Client: The target is a DUF4276 domain-containing protein from Streptosporangiaceae.

Target sequence: MIDPITIASIVEGDGEVSALPVLLRRIAETLSVWNVRIPPPRRIPRSKLIAPGGVEDAVLQASYQVTGTGGILLLIDSDDDCPASLGPALLQRAREARGDRGTSVVLAHREFEAWFLAAAASLSGCRGLADPLDPPPDPEGIRGAKEWLSARKTDGTPYKPTVDQAGLVGAFDMEQARKAAPSFDKFWRDVERLLRGGA

Starting minibinder: MTAAERKLLNAFNDAESRRNLIFLIRMLRKEEAGGKLTPEEEARKERAKRKLRELRPKMEAYYGGAMEEYLELLDAVLNDEDPDDVAR

Predicted structure:
Amino acid sequence: MIDPITIASIVEGDGEVSALPVLLRRIAETLSVWNVRIPPPRRIPRSKLIAPGGVEDAVLQASYQVTGTGGILLLIDSDDDCPASLGPALLQRAREARGDRGTSVVLAHREFEAWFLAAAASLSGCRGLADPLDPPPDPEGIRGAKEWLSARKTDGTPYKPTVDQAGLVGAFDMEQARKAAPSFDKFWRDVERLLRGGA
Amino acid sequence: MTAAERKLLNAFNDAESRRNLIFLIRMLRKEEAGGKLTPEEEARKERAKRKLRELRPKMEAYYGGAMEEYLELLDAVLNDEDPDDVAR
């Protein structure tokens, strides 16, 4: 009996609850990993996750969904924190809670939507976005990625994570995002590691 | 601010690191223009470098290869070299 590879996820925002499974499925398919289970992410506010005990409790609860191989993915926005300081600190806390599971902590640089800015050309005309949609020169340097997207909607609606995020992760060119967003490249590499045996 | 300098700054989200980098870049430009740094500026420069050197291995460990280009720019500034000379 071979259990699927499980990626149990923890996210901070409501949009990521629906979007992250879509993104993880796309990556698994790209890597030809078919026996994969992606339970609904647990949504936990950033301030609760970072507080003492927060990550530890979240990781413990997520770990019960992992049978066999795979692991746990924590995805949050970095906002104004240094990812190279906060990420490893949270990862160490996660491993102390459940060191026998593959675990990844990824901070999207400033906010998740920077990944869409990085692949903006591939989203031209998608879901009411402008056509052409030219990426900014430094996508992860934009402090208002959601506002950047909203300003470029041509269909009379703003960008809303709970409405648009899942559709955009289903459409954007992941290789464009990897090249222009180091935090997405780290995300990709960490997901690949989890899919290849939960290292 | 050049494209290389902006790219390097955007690798850092926290205010302290950004202030340290901005100061180092300003001192580099002052010396390139023939200016001499005051003792206070030299001391501030060395403190800024120390803080960023502490972060450098953490960035490499966290991002692996994803930040290689940014780390090359950082290394230039830490060595009092023009990041535009190493930009890709």

Consultant: Every structure and outcome here is computed, with no experimental confirmation.

Client: In the first trial, what happens to binding if we swap the binder's D to K at position 14 and A to Y at 66?

Consultant: Predicted binding gets far weaker. Originally D14 rests against target C82, and A66 against target P182 and D185. The variant has no reliable placement, so charge reversal and added bulk both remain suspects.

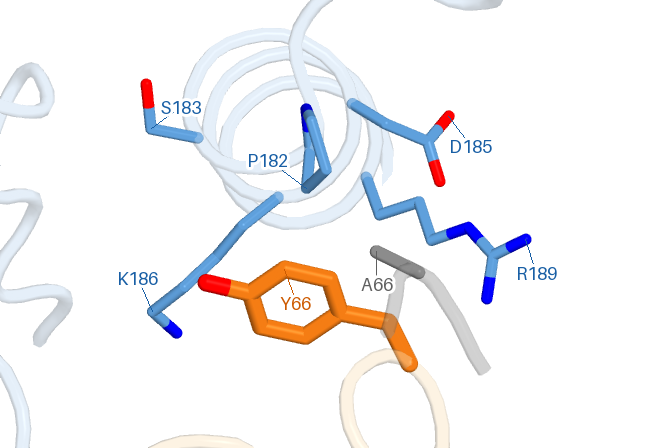
A to Y at 66 near target P182 and D185, with the old side chain gray, the new orange and target residues blue. The close-ups each come from a single predicted structure, whose polar contacts are dashed; the discussion ignores those that don't recur across predictions.

Client: Does swapping L to I at 55, M to W at 59 and Y to L at 63 improve binding, or is it a liability?

Consultant: It's a predicted liability. W59 extends its contact from target A84 to C82 and P83, and L63 adds target P182 and R189. But I55 leaves target C82, and binder Y62 loses its backbone hydrogen bond to target K186.

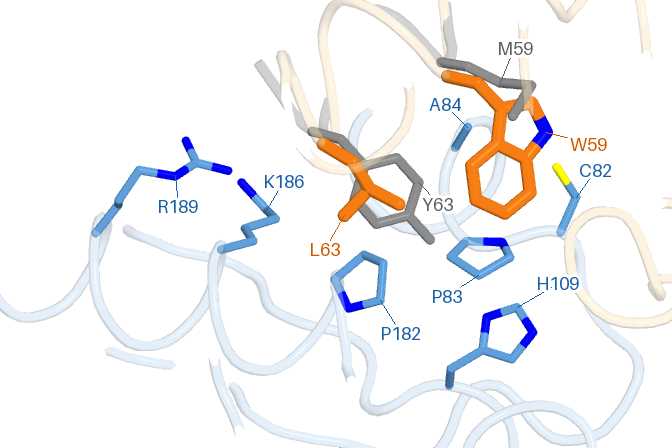
Y to L at 63 and M to W at 59, with target P83, A84 and K186.

Client: Is the variant with Y to M at 62, Y to V at 63 and A to R at 66 better, worse or the same as the working design?

Consultant: Far worse in the prediction, with no dependable pose. Binder Y62 normally lies against target P83, A84, G87, P88 and K186, which Y63 also touches. Losing both rings plausibly costs that fit, though R66 could contribute.

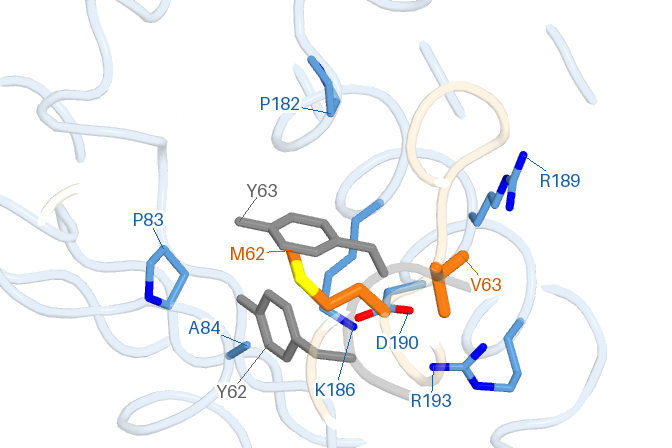
Y to M at 62 and Y to V at 63, overlaid on the earlier pose near target P83 and K186.

Client: What's the binding outcome of K to F at 58?

Consultant: A large predicted reduction. The lysine only grazes target A84, yet phenylalanine leaves the binder's placement uncertain. So slight a contact doesn't explain the loss.

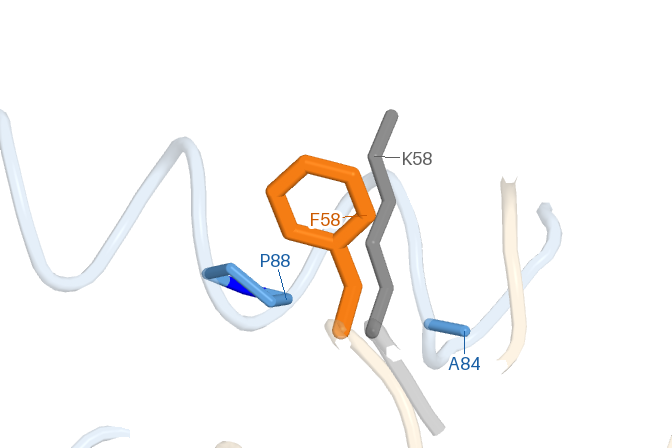
K to F at 58 beside target A84 and P88.

Client: Tell me whether L to D at 55, G to A at 65 and M to A at 67 gain or lose affinity.

Consultant: They lose much predicted affinity, and no convincing complex forms. Binder L55 and M67 had covered target C82 and P182, while G65 skimmed target R189. Stripping hydrophobic contact is a possible cause.

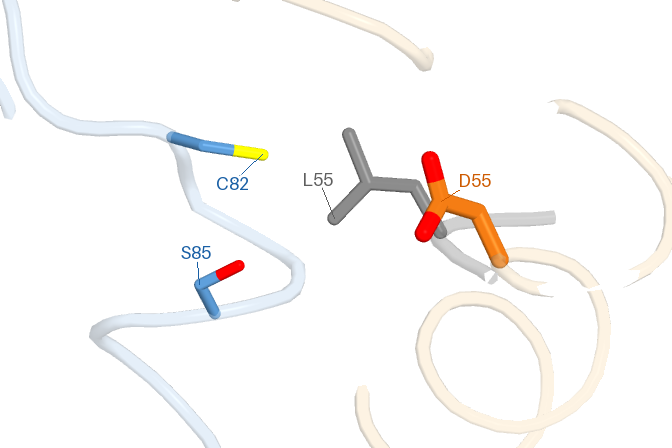
L to D at 55 near target C82 and S85.

Client: Good or bad for binding: Y to V at 62, A to F at 66 and M to W at 67?

Consultant: Very bad, as modelled, with no trustworthy pose. The swaps remove the binder's Y62 ring and may crowd target P182, which A66 and M67 had touched. Their effects can't be separated.

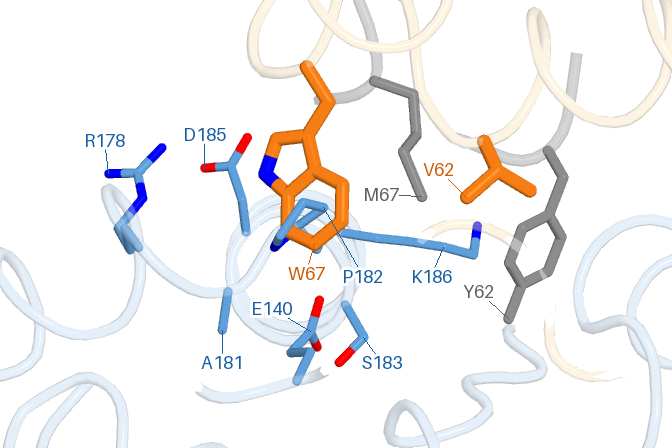
Y to V at 62 and M to W at 67, overlaid on the earlier pose near target P182 and K186.

Client: What happens if we go with F to H at 12 and Y to Q at 70?

Consultant: Predicted binding improves, and both enter the working design. Position 12 still only brushes the target, and Q70 eases off target P182. Binder R18 is no longer close to the similarly positive target R143, which may help, but neither swap can be credited alone.

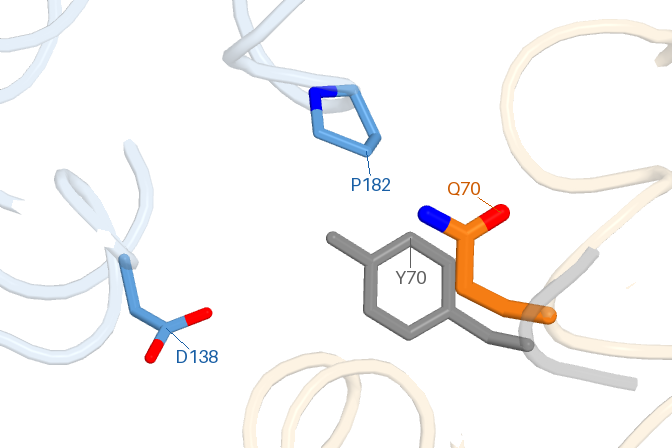
Y to Q at 70 with target D138 and P182.

Client: Does A to N at 15 help, or is it a liability?

Consultant: Neither; it's neutral in the prediction, so alanine stays. Both residues hardly reach target D80, suggesting little to gain here.

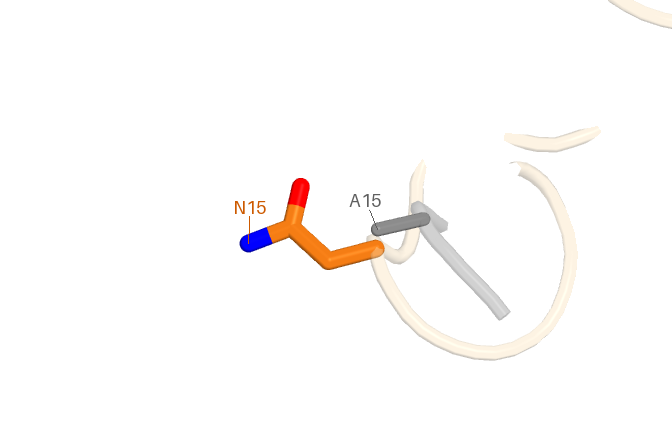
A to N at 15, with no target residue close enough to show.

Client: Is Y to F at 62 better, worse or the same?

Consultant: Worse, by prediction. Without the hydroxyl, the hydrogen bond to target L107's backbone disappears. The ring keeps target G87, P88 and K186 and reaches V105, but leaves P83 and A84. The hydroxyl probably anchors the ring in place.

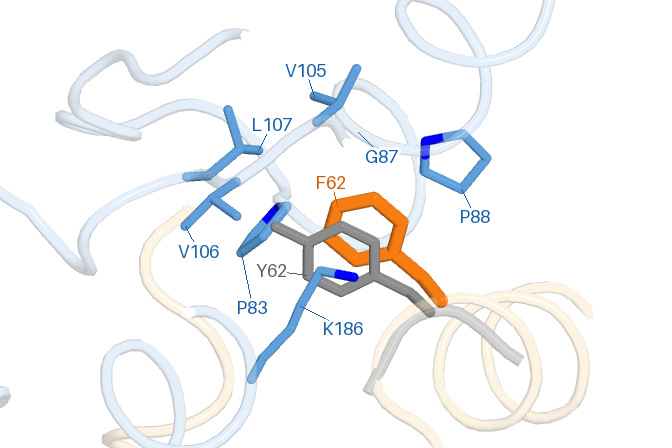
Y to F at 62 among target P83, P88, V105 and L107.

Client: What's the outcome of A to P at 11, N to Q at 13 and M to F at 67?

Consultant: A reduction in predicted binding. Q13 keeps asparagine's hydrogen bonds to target S78 and the D79 and D81 backbone, adding one to H109. P11 and F67 keep similar contacts. However, binder Y62 and Y63 loosen their hold on target K186, and N10 on target D138.

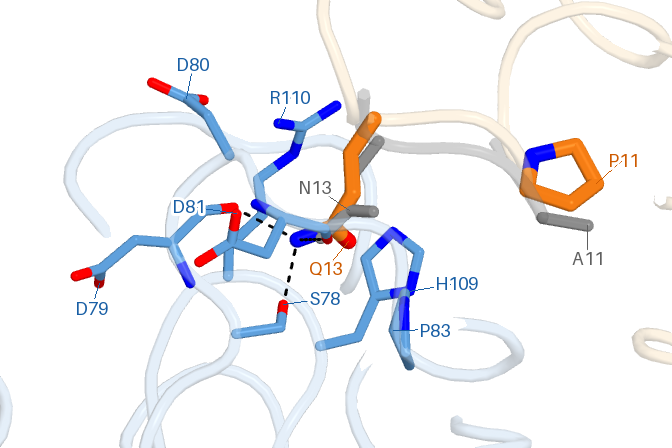
N to Q at 13 and A to P at 11 near target S78 and H109.

Client: Does K to E at 58 gain or lose affinity?

Consultant: It loses predicted affinity. In the working design K58 rests on target A84, whereas glutamate merely skims A84 and S85. Since phenylalanine also fares poorly, lysine's flexible chain and positive tip may both matter.

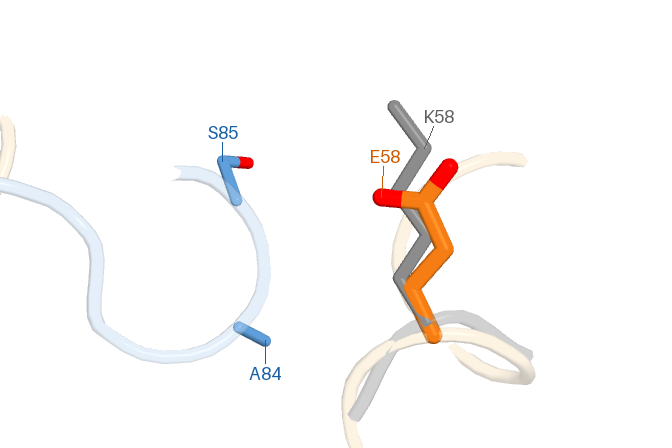
K to E at 58 beside target A84 and S85.

Client: Good or bad: N to A at 13?

Consultant: Good in the model, and it joins the working design. Alanine gives up the hydrogen bonds to target S78, D79 and D81, keeping only contact with H109. The contacts don't explain the gain; perhaps burying a polar amide costs more than those bonds return.

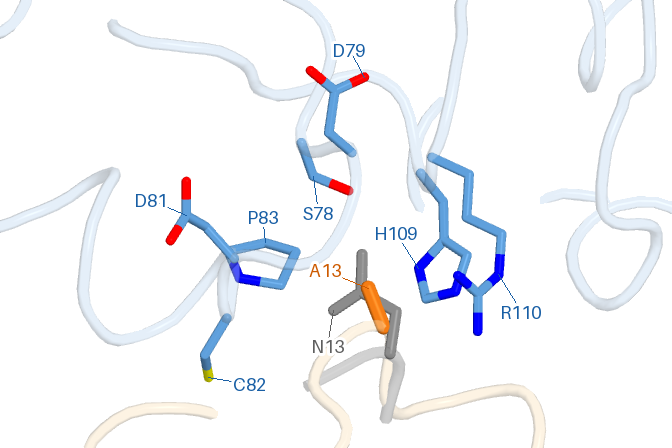
N to A at 13 near target S78, D79, D81 and H109.

Client: What happens with A to Q at 11 and A to E at 66?

Consultant: Predicted binding is roughly unchanged, so neither is kept. Q11 remains marginal to target H109. E66 loses alanine's contact with target D185 and K186, while binder Y63 picks up target P182, possibly compensating.

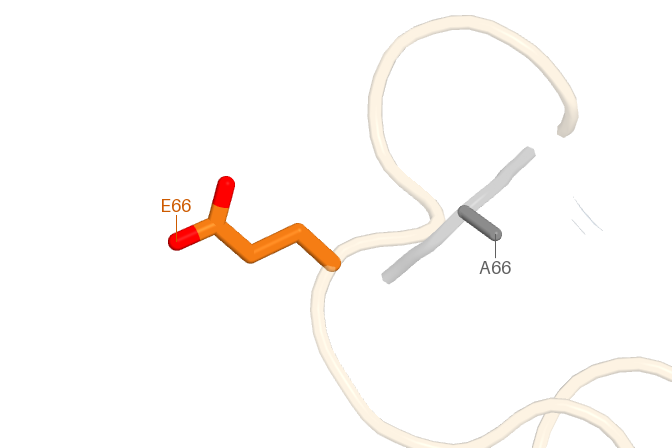
A to E at 66, with the old binder overlaid on the new pose and no target residue close enough to show.

Client: Do A to S at 66 and Q to F at 70 improve binding, or are they a liability?

Consultant: They're a large predicted liability. S66 trades target K186 for P182, and F70 finds no lasting partner. Binder H12 gains a hydrogen bond to target E140, but L55 leaves target C82 and Y63 leaves target K186, suggesting a shifted fit.

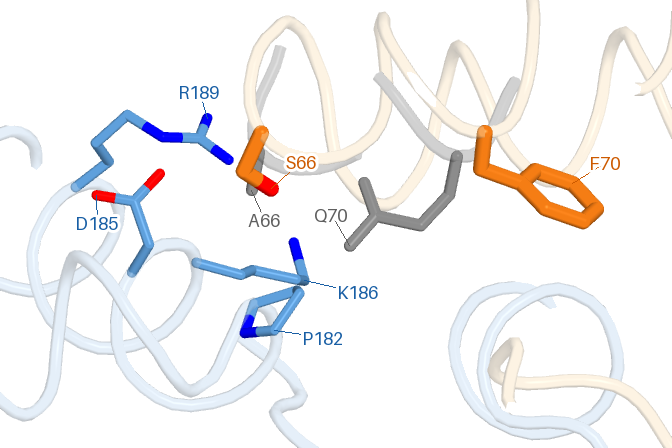
A to S at 66 and Q to F at 70 near target P182, D185 and K186.

Client: Are K to H at 7, G to A at 65 and E to P at 69 better, worse or the same?

Consultant: Better, as computed, and all enter the working design. Unlike the lysine, H7 nestles against target D138 and hydrogen-bonds to it. A65 and P69 make no stable target contact, though they may alter the helix's shape. Binder Y63 moves from target K186 to P182, S183 and R189. No swap is isolated.

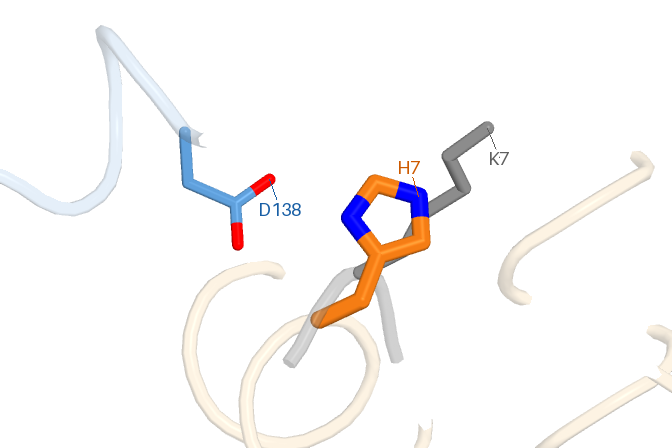
K to H at 7 beside target D138.

Client: What's the outcome of L to F at 55?

Consultant: A large predicted reduction, so leucine stays. Phenylalanine still touches target C82, but binder H7 sits less closely against target D138. Variants with isoleucine or aspartate also lose, so leucine's particular shape may matter.

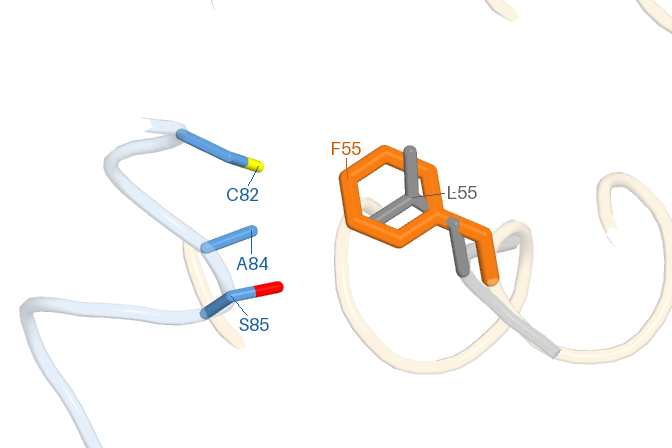
L to F at 55 near target C82, A84 and S85.

Client: Which design is best overall, and what does this target want?

Consultant: The working design with H7, H12, A13, A65, P69 and Q70 is predicted to bind far better than the start.

Final sequence: MTAAERHLLNAHADAESRRNLIFLIRMLRKEEAGGKLTPEEEARKERAKRKLRELRPKMEAYYGAAMEPQLELLDAVLNDEDPDDVAR

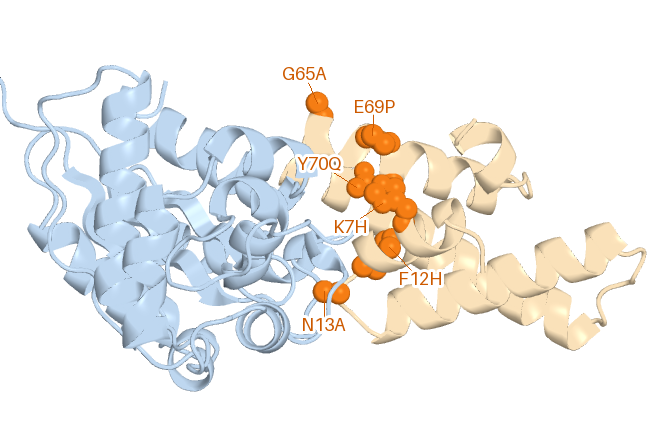
The final complex, with the target pale blue, the binder pale orange and changed side chains as orange spheres.

The predictions favor tyrosine at binder position 62, its ring against target P83, A84 and P88 and its hydroxyl bonded to the L107 backbone. Nearby, they favor leucine at 55 against target C82 and lysine at 58 against target A84, alongside the retained M59. Binder Y63, A66 and M67 cover the patch around target P182, while polar H7 and N10 hydrogen-bond to target D138, though these preferences are not tested individually. At 13, small alanine is preferred to asparagine.

The predictions discourage aromatics at 55 or 58, glutamate at 58, and removing Y62's hydroxyl. Extra hydrogen bonds alone are no guarantee of better predicted binding.